# Side-chain swaps in a minibinder against an isochorismatase-like domain-containing protein

Target, an isochorismatase-like domain-containing protein: MLDPSKVSIAQSALLVIDAQDSFKVGSRWGRRNNPDFERNVNALVEAYRAAHLPVVFFLHTDSDEAFAKDSPSFKLMDFLKPRKDEQVMVKNTRNCFTSTTLQPYLIERGVRRVSITGIQMEQCCETTARIAADLGYAVDFVTEATMTFPIPNWDKPGEELGVDAIRERTEYALRRRFARITTVSQLQKELKGI

Starting binder, 80 residues: SEAERRFREFQRYLLRLARRLRALGDPDADKWIRYFRNARNFAQLQSLFFWFYKHIRGRGYSPRDFGNLSYRDVRRRFRR

A model of the two together, with the target as the first chain:
């Protein structure tokens, strides 16, 4: 795993993963963690823009009706306003690389480091962090700029894995092997120093 | 090292394909040359080759234009 502290943040891109209205459809939205999600994601978007560094947004599509391309919920959450020079990539894989042009996009811009934000922490965000590390990127995983929901135990109705356990397990699995676990404040500090 | 040699061999091969694309007059050929040249490891080359192959398919080139190019054969020939 390439340590982000050894790669200038000037060579990084911000990935805003699946922050889309599709997750607001149905009852799970009320069970989300991270009341600061929108504020934290937006703070990083603004900091990357101020540093003139790439911000890439993703929309996930699959067979779920709320995630279908023709769904009225298939759109970025309203707090996100992509600029004309910013990419919005549609993906049908959980990771951001294998069903998009993210890889050539990053190569063209000399990116060596990525910051992971979005939904869901242990799904598309974690999968993207893992594959980015295997592709040789230094990875910052910004847990406080991610969000998730409890996961049902499909084999024991009524049981579920809570969001705190998901966060702990995700950070243990990623830390030092795939990513640096970091904060909005730490990245803002690095961005101001370039 | 053996990993570095495998990376350079695959990179050289992909650069030959991109130069062939340029000889065919494709307007994006110089971008593909830069992508393969600027890749930093084997995994990035594999990822770029997937998109290169989609590009040539989308433009309607024949496998014969690239020496009977086969996606599967290239992936088999150039492994990590």
């Amino acid at each position: 795993m390439l340590d982000p502290s050894k790669v200038s943040i000037a060579q990084s891109a911000l990935l805003v993963i699946d922050a889309q209205d599709s997750f607001k459809v149905g009852s799970r939205w009320g069970r989300r963690n991270n009341p600061d999600f929108e504020r934290n994601v937006n703070a990083l978007v603004e900091a990357y823009r101020a540093a003139h560094l790439p911000v890439v947004f993703f929309l996930h599509t699959d067979s779920d009706e709320a995630f279908a391309k023709d769904s009225p919920s298939f759109k970025l959450m309203d707090f996100l306003k992509p600029r004309k020079d910013e990419q919005v990539m549609v993906k049908n894989t959980r990771n951001c690389f294998t069903s998009t042009t993210l890889q050539p996009y990053l190569i063209e811009r000399g990116v060596r480091r990525v910051s992971i934000t979005g939904i869901q922490m242990e799904q598309c965000c974690e999968t993207t962090a893992r594959i980015a590390a295997d592709l040789g990127y230094a990875v910052d995983f910004v847990t406080e700029a991610t969000m998730t929901f409890p996961i049902p135990n499909w084999d024991k109705p009524g049981e579920e894995l809570g969001v705190d356990a998901i966060r702990e397990r995700t950070e243990y699995a990623l830390r030092r092997r795939f990513a640096r676990i970091t904060t909005v404040s730490q990245l803002q500090k690095e961005l101001k120093g370039i | 090292s053996e990993a570095e040699r495998r990376f350079r061999e695959f990179q050289r091969y992909l650069l030959r394909l991109a130069r062939r694309l340029r000889a065919l007059g494709d307007p994006d050929a110089d971008k593909w040359i830069r992508y393969f040249r600027n890749a930093r490891n084997f995994a990035q080359l594999q990822s770029l080759f997937f998109w290169f192959y989609k590009h040539i398919r989308g433009r309607g080139y024949s496998p014969r234009d690239f020496g009977n190019l086969s996606y599967r054969d290239v992936r088999r020939r150039f492994r990590r």

The site on the target includes a helical stretch bearing Q103, P104, I107 and E108, with loop residues T98 to T100 before it and V111 and R112 after it. L135, G136 and Y137 lie nearby. The starting binder meets this surface with Y35 on helix 2, the loop residues R40 and N41, and A43, Q44, S47, L48 and W51 on helix 3. Nothing here was measured: all structures and binding effects are computational predictions.

Each swap is in the binder, and each mutant is built on the running best and compared with it.

## N38R

The predicted effect of N38R on binding is favorable. On helix 2, N38 only grazes the target's I107, whereas arginine reaches the backbone of the target's E108 and forms a hydrogen bond. The binder's Y35 also gains contact with I107. A longer hydrogen-bond donor seems to span a gap that asparagine cannot. This mutant becomes the running best.

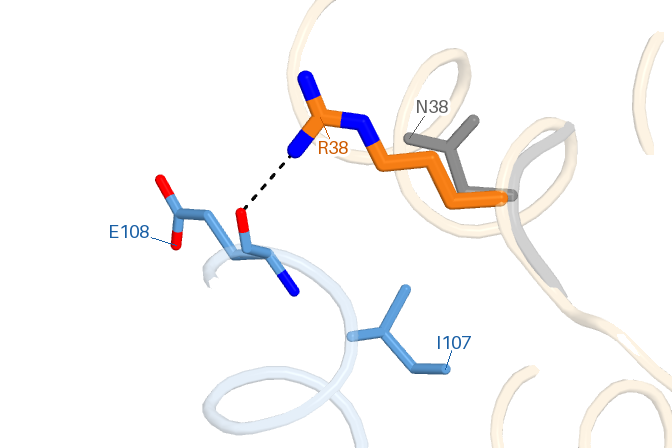
N38R beside the target's I107 and E108, with the old side chain in gray, the new one in orange and target residues in blue. The close-ups each come from a single predicted structure, whose polar contacts are dashed; a bond that most other predictions lack is treated as absent in the text.

## Y35W

The Y35W mutant is classed as affinity-enhancing in the prediction. Like tyrosine, tryptophan lies against the target's P104, I107 and E108 and hydrogen-bonds to E108. Elsewhere in the binder, R38 gains a salt bridge to E108, while W51 loses contact with the target's T101. The larger ring may cover the nonpolar patch better while helping to align E108 with R38. W35 is carried forward.

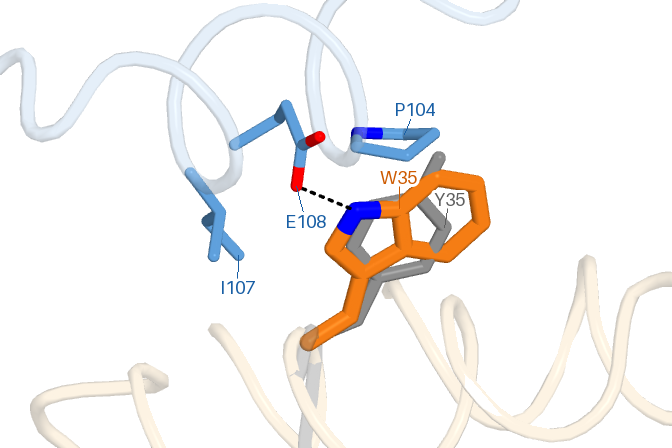
Y35W with the target's P104, I107 and E108.

## S47G

With S47G, predicted binding suffers greatly. The helix 3 serine rests against the target's Q103, and glycine makes no lasting contact. Glycine also tends to destabilize helices, so the cost may combine a lost contact with a looser helix 3. S47 stays.

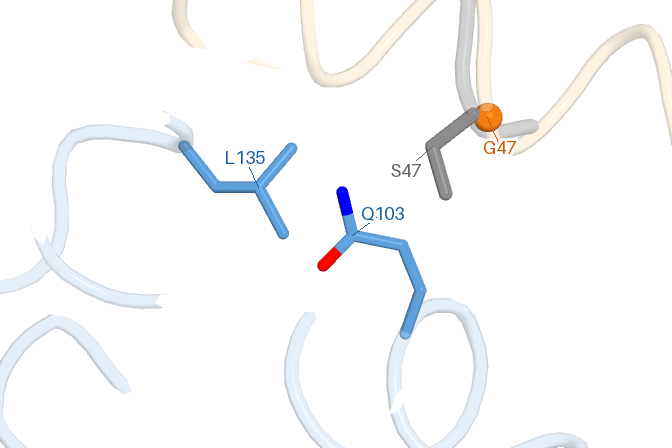
S47G with the target's Q103 and L135.

## R34Y

The computed effect of R34Y is strongly unfavorable. In the running best, R34 on helix 2 forms a salt bridge with the target's E108, which a neutral tyrosine cannot do. The mutant has no reliably modelled placement on the target, so the lost charge is a plausible cause but cannot be traced through new contacts. The swap is dropped.

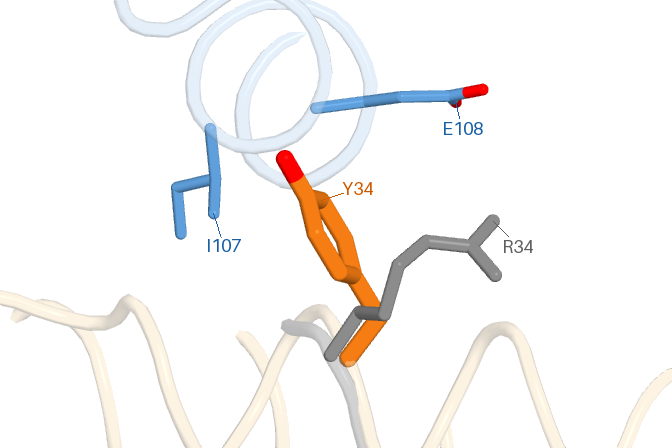
R34Y with the target's I107 and E108.

## R34Q

The R34Q mutant is predicted to be sharply affinity-reducing. Glutamine scarcely reaches the target's E108, and the loss spreads: the binder's W35 gives up its hydrogen bond to E108, and R38 its salt bridge. A polar and an aromatic replacement both fall short, which suggests that arginine's charge and reach hold together the cluster around this glutamate. R34 stays.

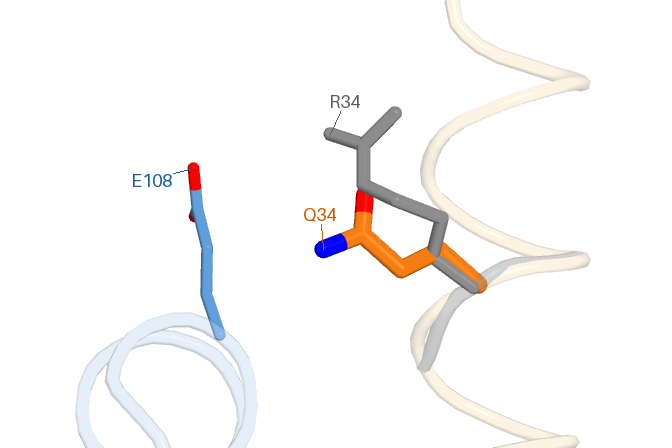
R34Q with the target's E108.

## Q44E

As for Q44E, modelled binding suffers badly. Q44 on helix 3 hydrogen-bonds to the backbone of the target's L135. Glutamate has nearly the same shape, but it lacks the amide donor and brings a charge that is costly to bury. Either difference could matter, though the mutant's position on the target is too uncertain to say. Q44 is retained.

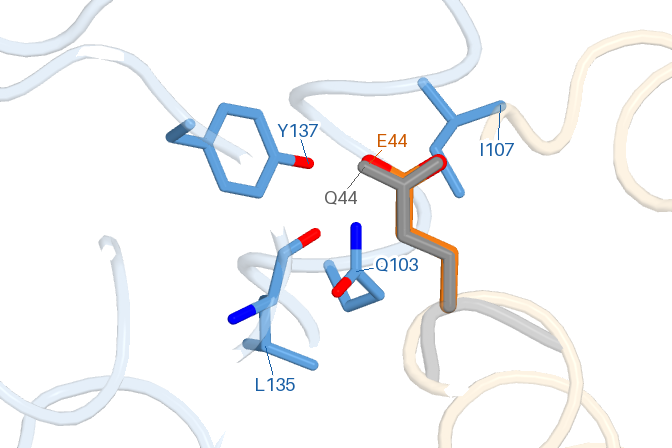
Q44E, with the mutant laid onto the earlier design's pose, beside the target's Q103, I107, L135 and Y137.

## L48M

The predicted effect of L48M is heavily unfavorable. L48 on helix 3 nestles against the target's Q103, P104 and I107. Methionine is also hydrophobic, but it is unbranched and more flexible, and the mutant settles into no dependable binding arrangement. The patch may need leucine's particular shape. The running best is unchanged.

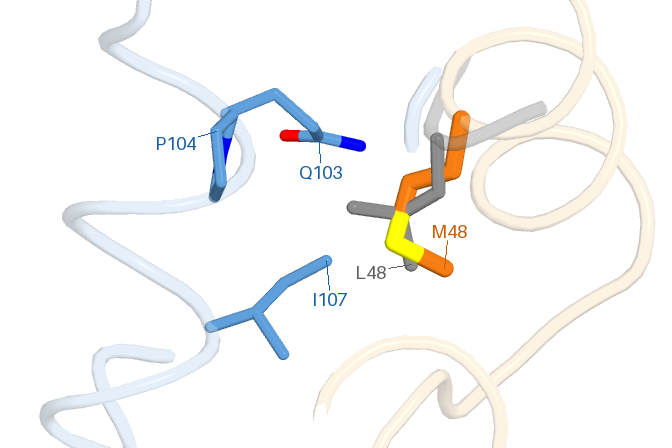
L48M with the target's Q103, P104 and I107.

## R40P

The R40P mutant falls in the affinity-reducing class by computation. The loop residue R40 lies against the target's R112, bringing like charges together, and proline keeps the contact without the charge. The binder's Q44 gains hydrogen bonds to the target's Q103 and packing with L135. However, W35 loses the target's I107, S47 loses Q103 and L48 loses P104. Proline's constrained backbone may reshape the loop and unsettle both helices, outweighing any relief from repulsion. R40 stays.

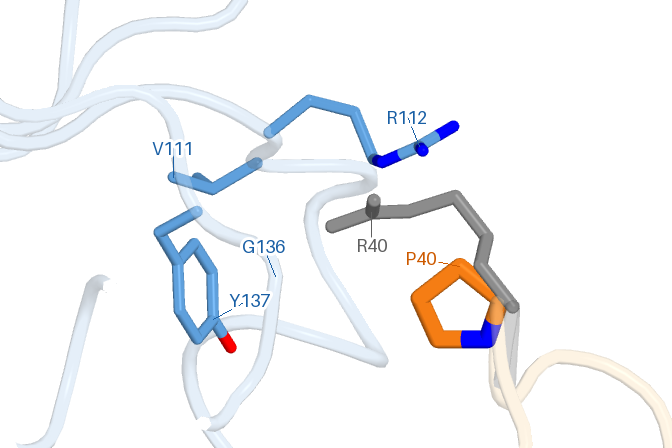
R40P with the target's V111, R112, G136 and Y137.

## W51V and R57K

With W51V and R57K together, predicted binding improves. Both sit on helix 3. W51 lies against the target's S99 and T100, while the smaller valine touches P104 instead, and the binder's R38 gains packing with the target's I107. Position 57 has no persistent target contact as either arginine or lysine. A compact nonpolar group beside P104 may let the binder seat better, but neither swap is tested alone, so the gain belongs to the pair. Both enter the running best.

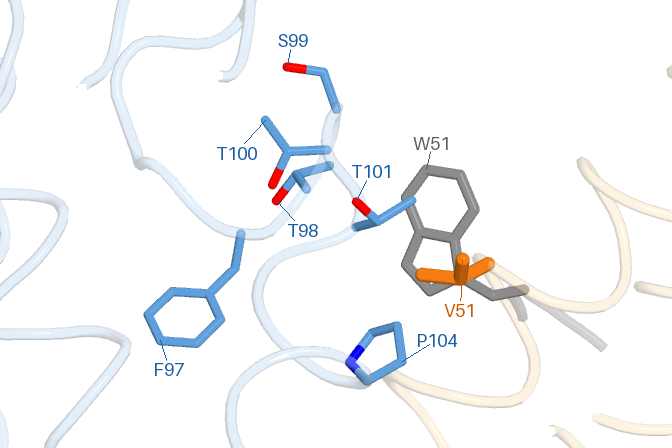
W51V with the target's F97, T98, S99, T100, T101 and P104.

## N41L and S47Y

The computed effect of N41L with S47Y is very unfavorable, and the binder shifts on the target. The loop residue N41 hydrogen-bonds to the backbone of the target's L135; leucine instead leans on R112, G136 and Y137. Tyrosine at 47 spreads from the target's Q103 onto P104 and I107.

In the shifted pose, the binder's R38, R40 and Q44 pick up packing with the target's E108, G110 and I107, respectively, but W35 leaves P104 and R38 leaves I107. The lost hydrogen bond, the added bulk or both may displace the binder. Neither swap is kept.

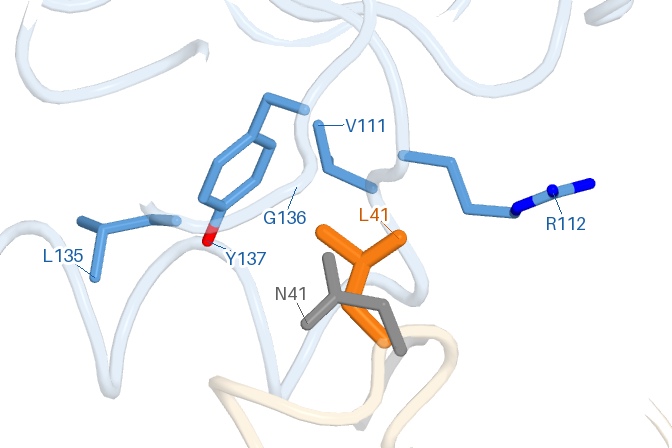
N41L, with the old binder laid onto the new pose, beside the target's V111, R112, L135, G136 and Y137.

## W35N

The W35N mutant is modelled as strongly affinity-reducing. In the running best, W35 touches the target's P104 and E108 and hydrogen-bonds to E108. Asparagine touches P104 and I107 but loses E108, and the binder's R38 loses both its salt bridge and its I107 contact. New contacts from the binder's Q44 to I107 and from S47 to the target's Q103 do not compensate. The large ring appears to support its neighbor as well as supply a donor. W35 stays.

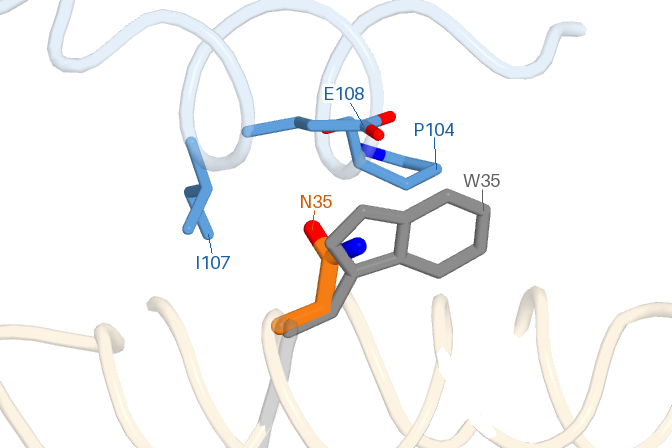
W35N with the target's P104, I107 and E108.

## D65E

In the case of D65E, predicted binding is essentially unaffected. This loop position makes no sustained contact with the target before or after, and the swap preserves its charge. The running best keeps D65.

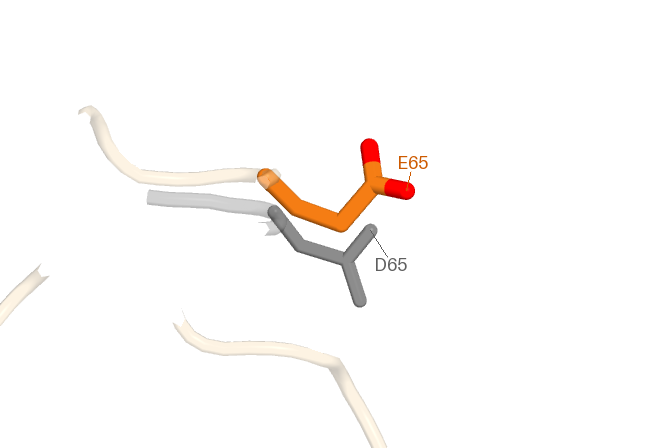
D65E, with no target residue close enough to be drawn.

## W35Y and S47Q

The predicted effect of W35Y with S47Q is strongly unfavorable. Tyrosine keeps tryptophan's contacts with the target's P104 and E108, hydrogen bond included, but the binder's R38 loses its salt bridge. That fits the earlier appearance of the bridge when tryptophan came in. Glutamine at 47 keeps the target's Q103 and adds contact with L135 and a hydrogen bond to the F97 backbone. These additions do not rescue the mutant, and the loss cannot be divided between the swaps. Both are discarded.

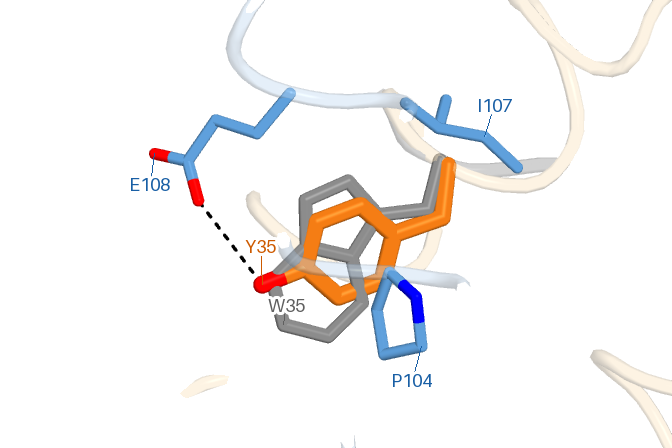
W35Y with the target's P104, I107 and E108.

## R34A and R40E

The mutant combining R34A and R40E is predicted to be affinity-reducing. Glutamate at 40 turns the like-charge pairing with the target's R112 into a salt bridge, and the binder's S47 gains a hydrogen bond to the target's Q103. Alanine at 34, however, loses the target's E108, and R38's salt bridge goes too, as it does with R34Q. The weakened E108 cluster probably outweighs the new charge pair, though R40E alone is untested. Neither swap is carried forward.

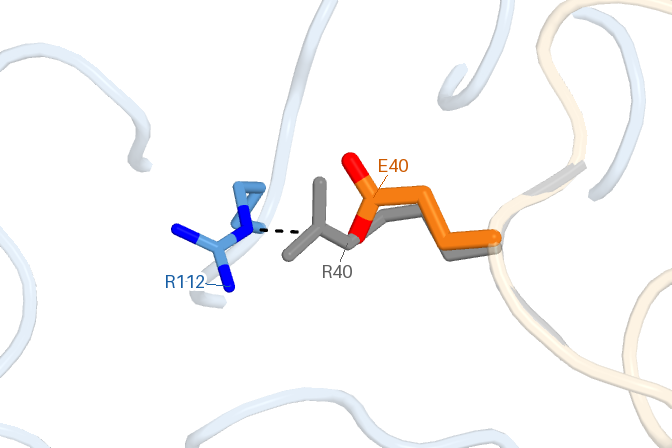
R40E with the target's R112.

## F50L

With F50L, modelled binding improves. Phenylalanine and leucine both touch the target's T98 from helix 3, and the binder's S47 now hydrogen-bonds to the target's Q103. The smaller side chain may let the helix settle more comfortably, although that hydrogen bond also appears in weaker mutants and cannot be the whole explanation. L50 joins the running best.

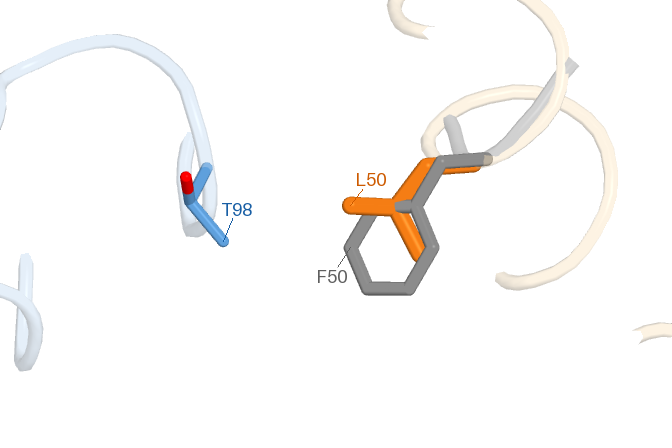
F50L with the target's T98.

## R38N and R40I

The computed effect of R38N with R40I is unfavorable. Asparagine at 38 merely brushes the target's I107, giving up arginine's packing there along with its salt bridge and backbone hydrogen bond to E108. Isoleucine at 40 still touches the target's R112 and removes the like charge, but forfeits the hydrogen bond that R40 now makes to the V111 backbone. The result agrees with the earlier gain from N38R, though either swap could contribute. Both arginines stay.

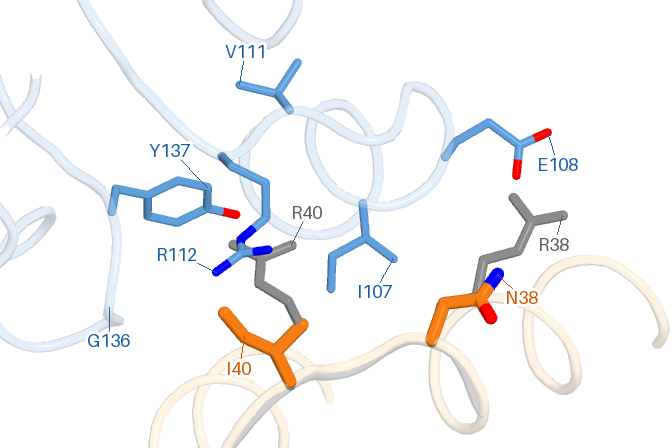
R40I and R38N with the target's I107, E108, V111, R112, G136 and Y137.

## L50M

The L50M mutant is about affinity-neutral in the prediction. Methionine keeps the contact with the target's T98, while the binder's S47 loses its hydrogen bond to the target's Q103 at little apparent cost. Position 50 seems to accept either aliphatic side chain, unlike position 48. The running best keeps L50.

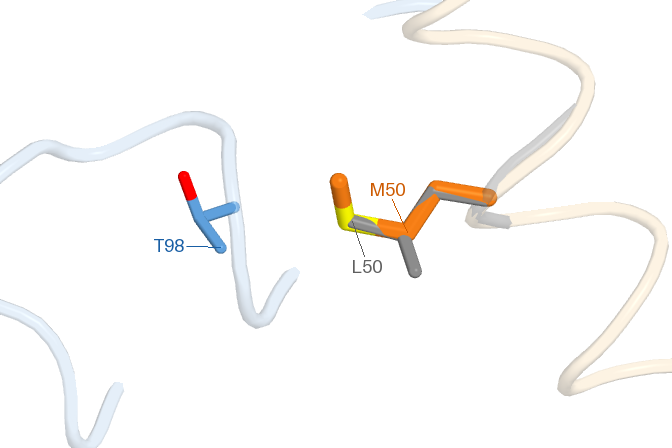
L50M with the target's T98.

## The best design and what the target wants

The best design carries Y35W, N38R, F50L, W51V and R57K. It is predicted to bind far better than the start, with a confidently modelled interface.

Final sequence: SEAERRFREFQRYLLRLARRLRALGDPDADKWIRWFRRARNFAQLQSLFLVFYKHIKGRGYSPRDFGNLSYRDVRRRFRR

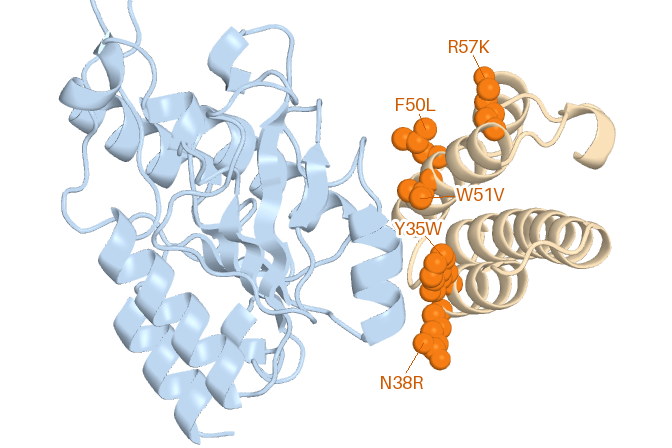
The whole final complex, with the target in pale blue, the binder in pale orange and side chains that differ from the start as orange spheres.

The predictions favor surrounding the target's E108 from helix 2, with long, positive side chains at 34 and 38 and tryptophan between them at 35. That ring also covers the target's P104 and I107, a patch completed by the binder's L48 and V51. Leucine is preferred to methionine at 48, while the evidence for valine at 51 is shared with R57K.

The favored design meets the backbone of the target's L135 with neutral amides at 41 and 44, and rests A43 against that leucine. A small serine at 47 faces the target's Q103. Beside the target's T98, leucine or methionine suits position 50, and the binder's K54 hydrogen-bonds to the backbone. R40 remains next to the target's R112 despite their like charges, since no mutant replacing it does better.

The predictions argue against removing the charge at 34, shrinking the ring at 35, or placing proline at 40, glutamate at 44 or glycine at 47. Larger residues at 47 also fare poorly, though only in combination with other swaps. New contacts elsewhere do not make up for a disrupted cluster around the target's E108.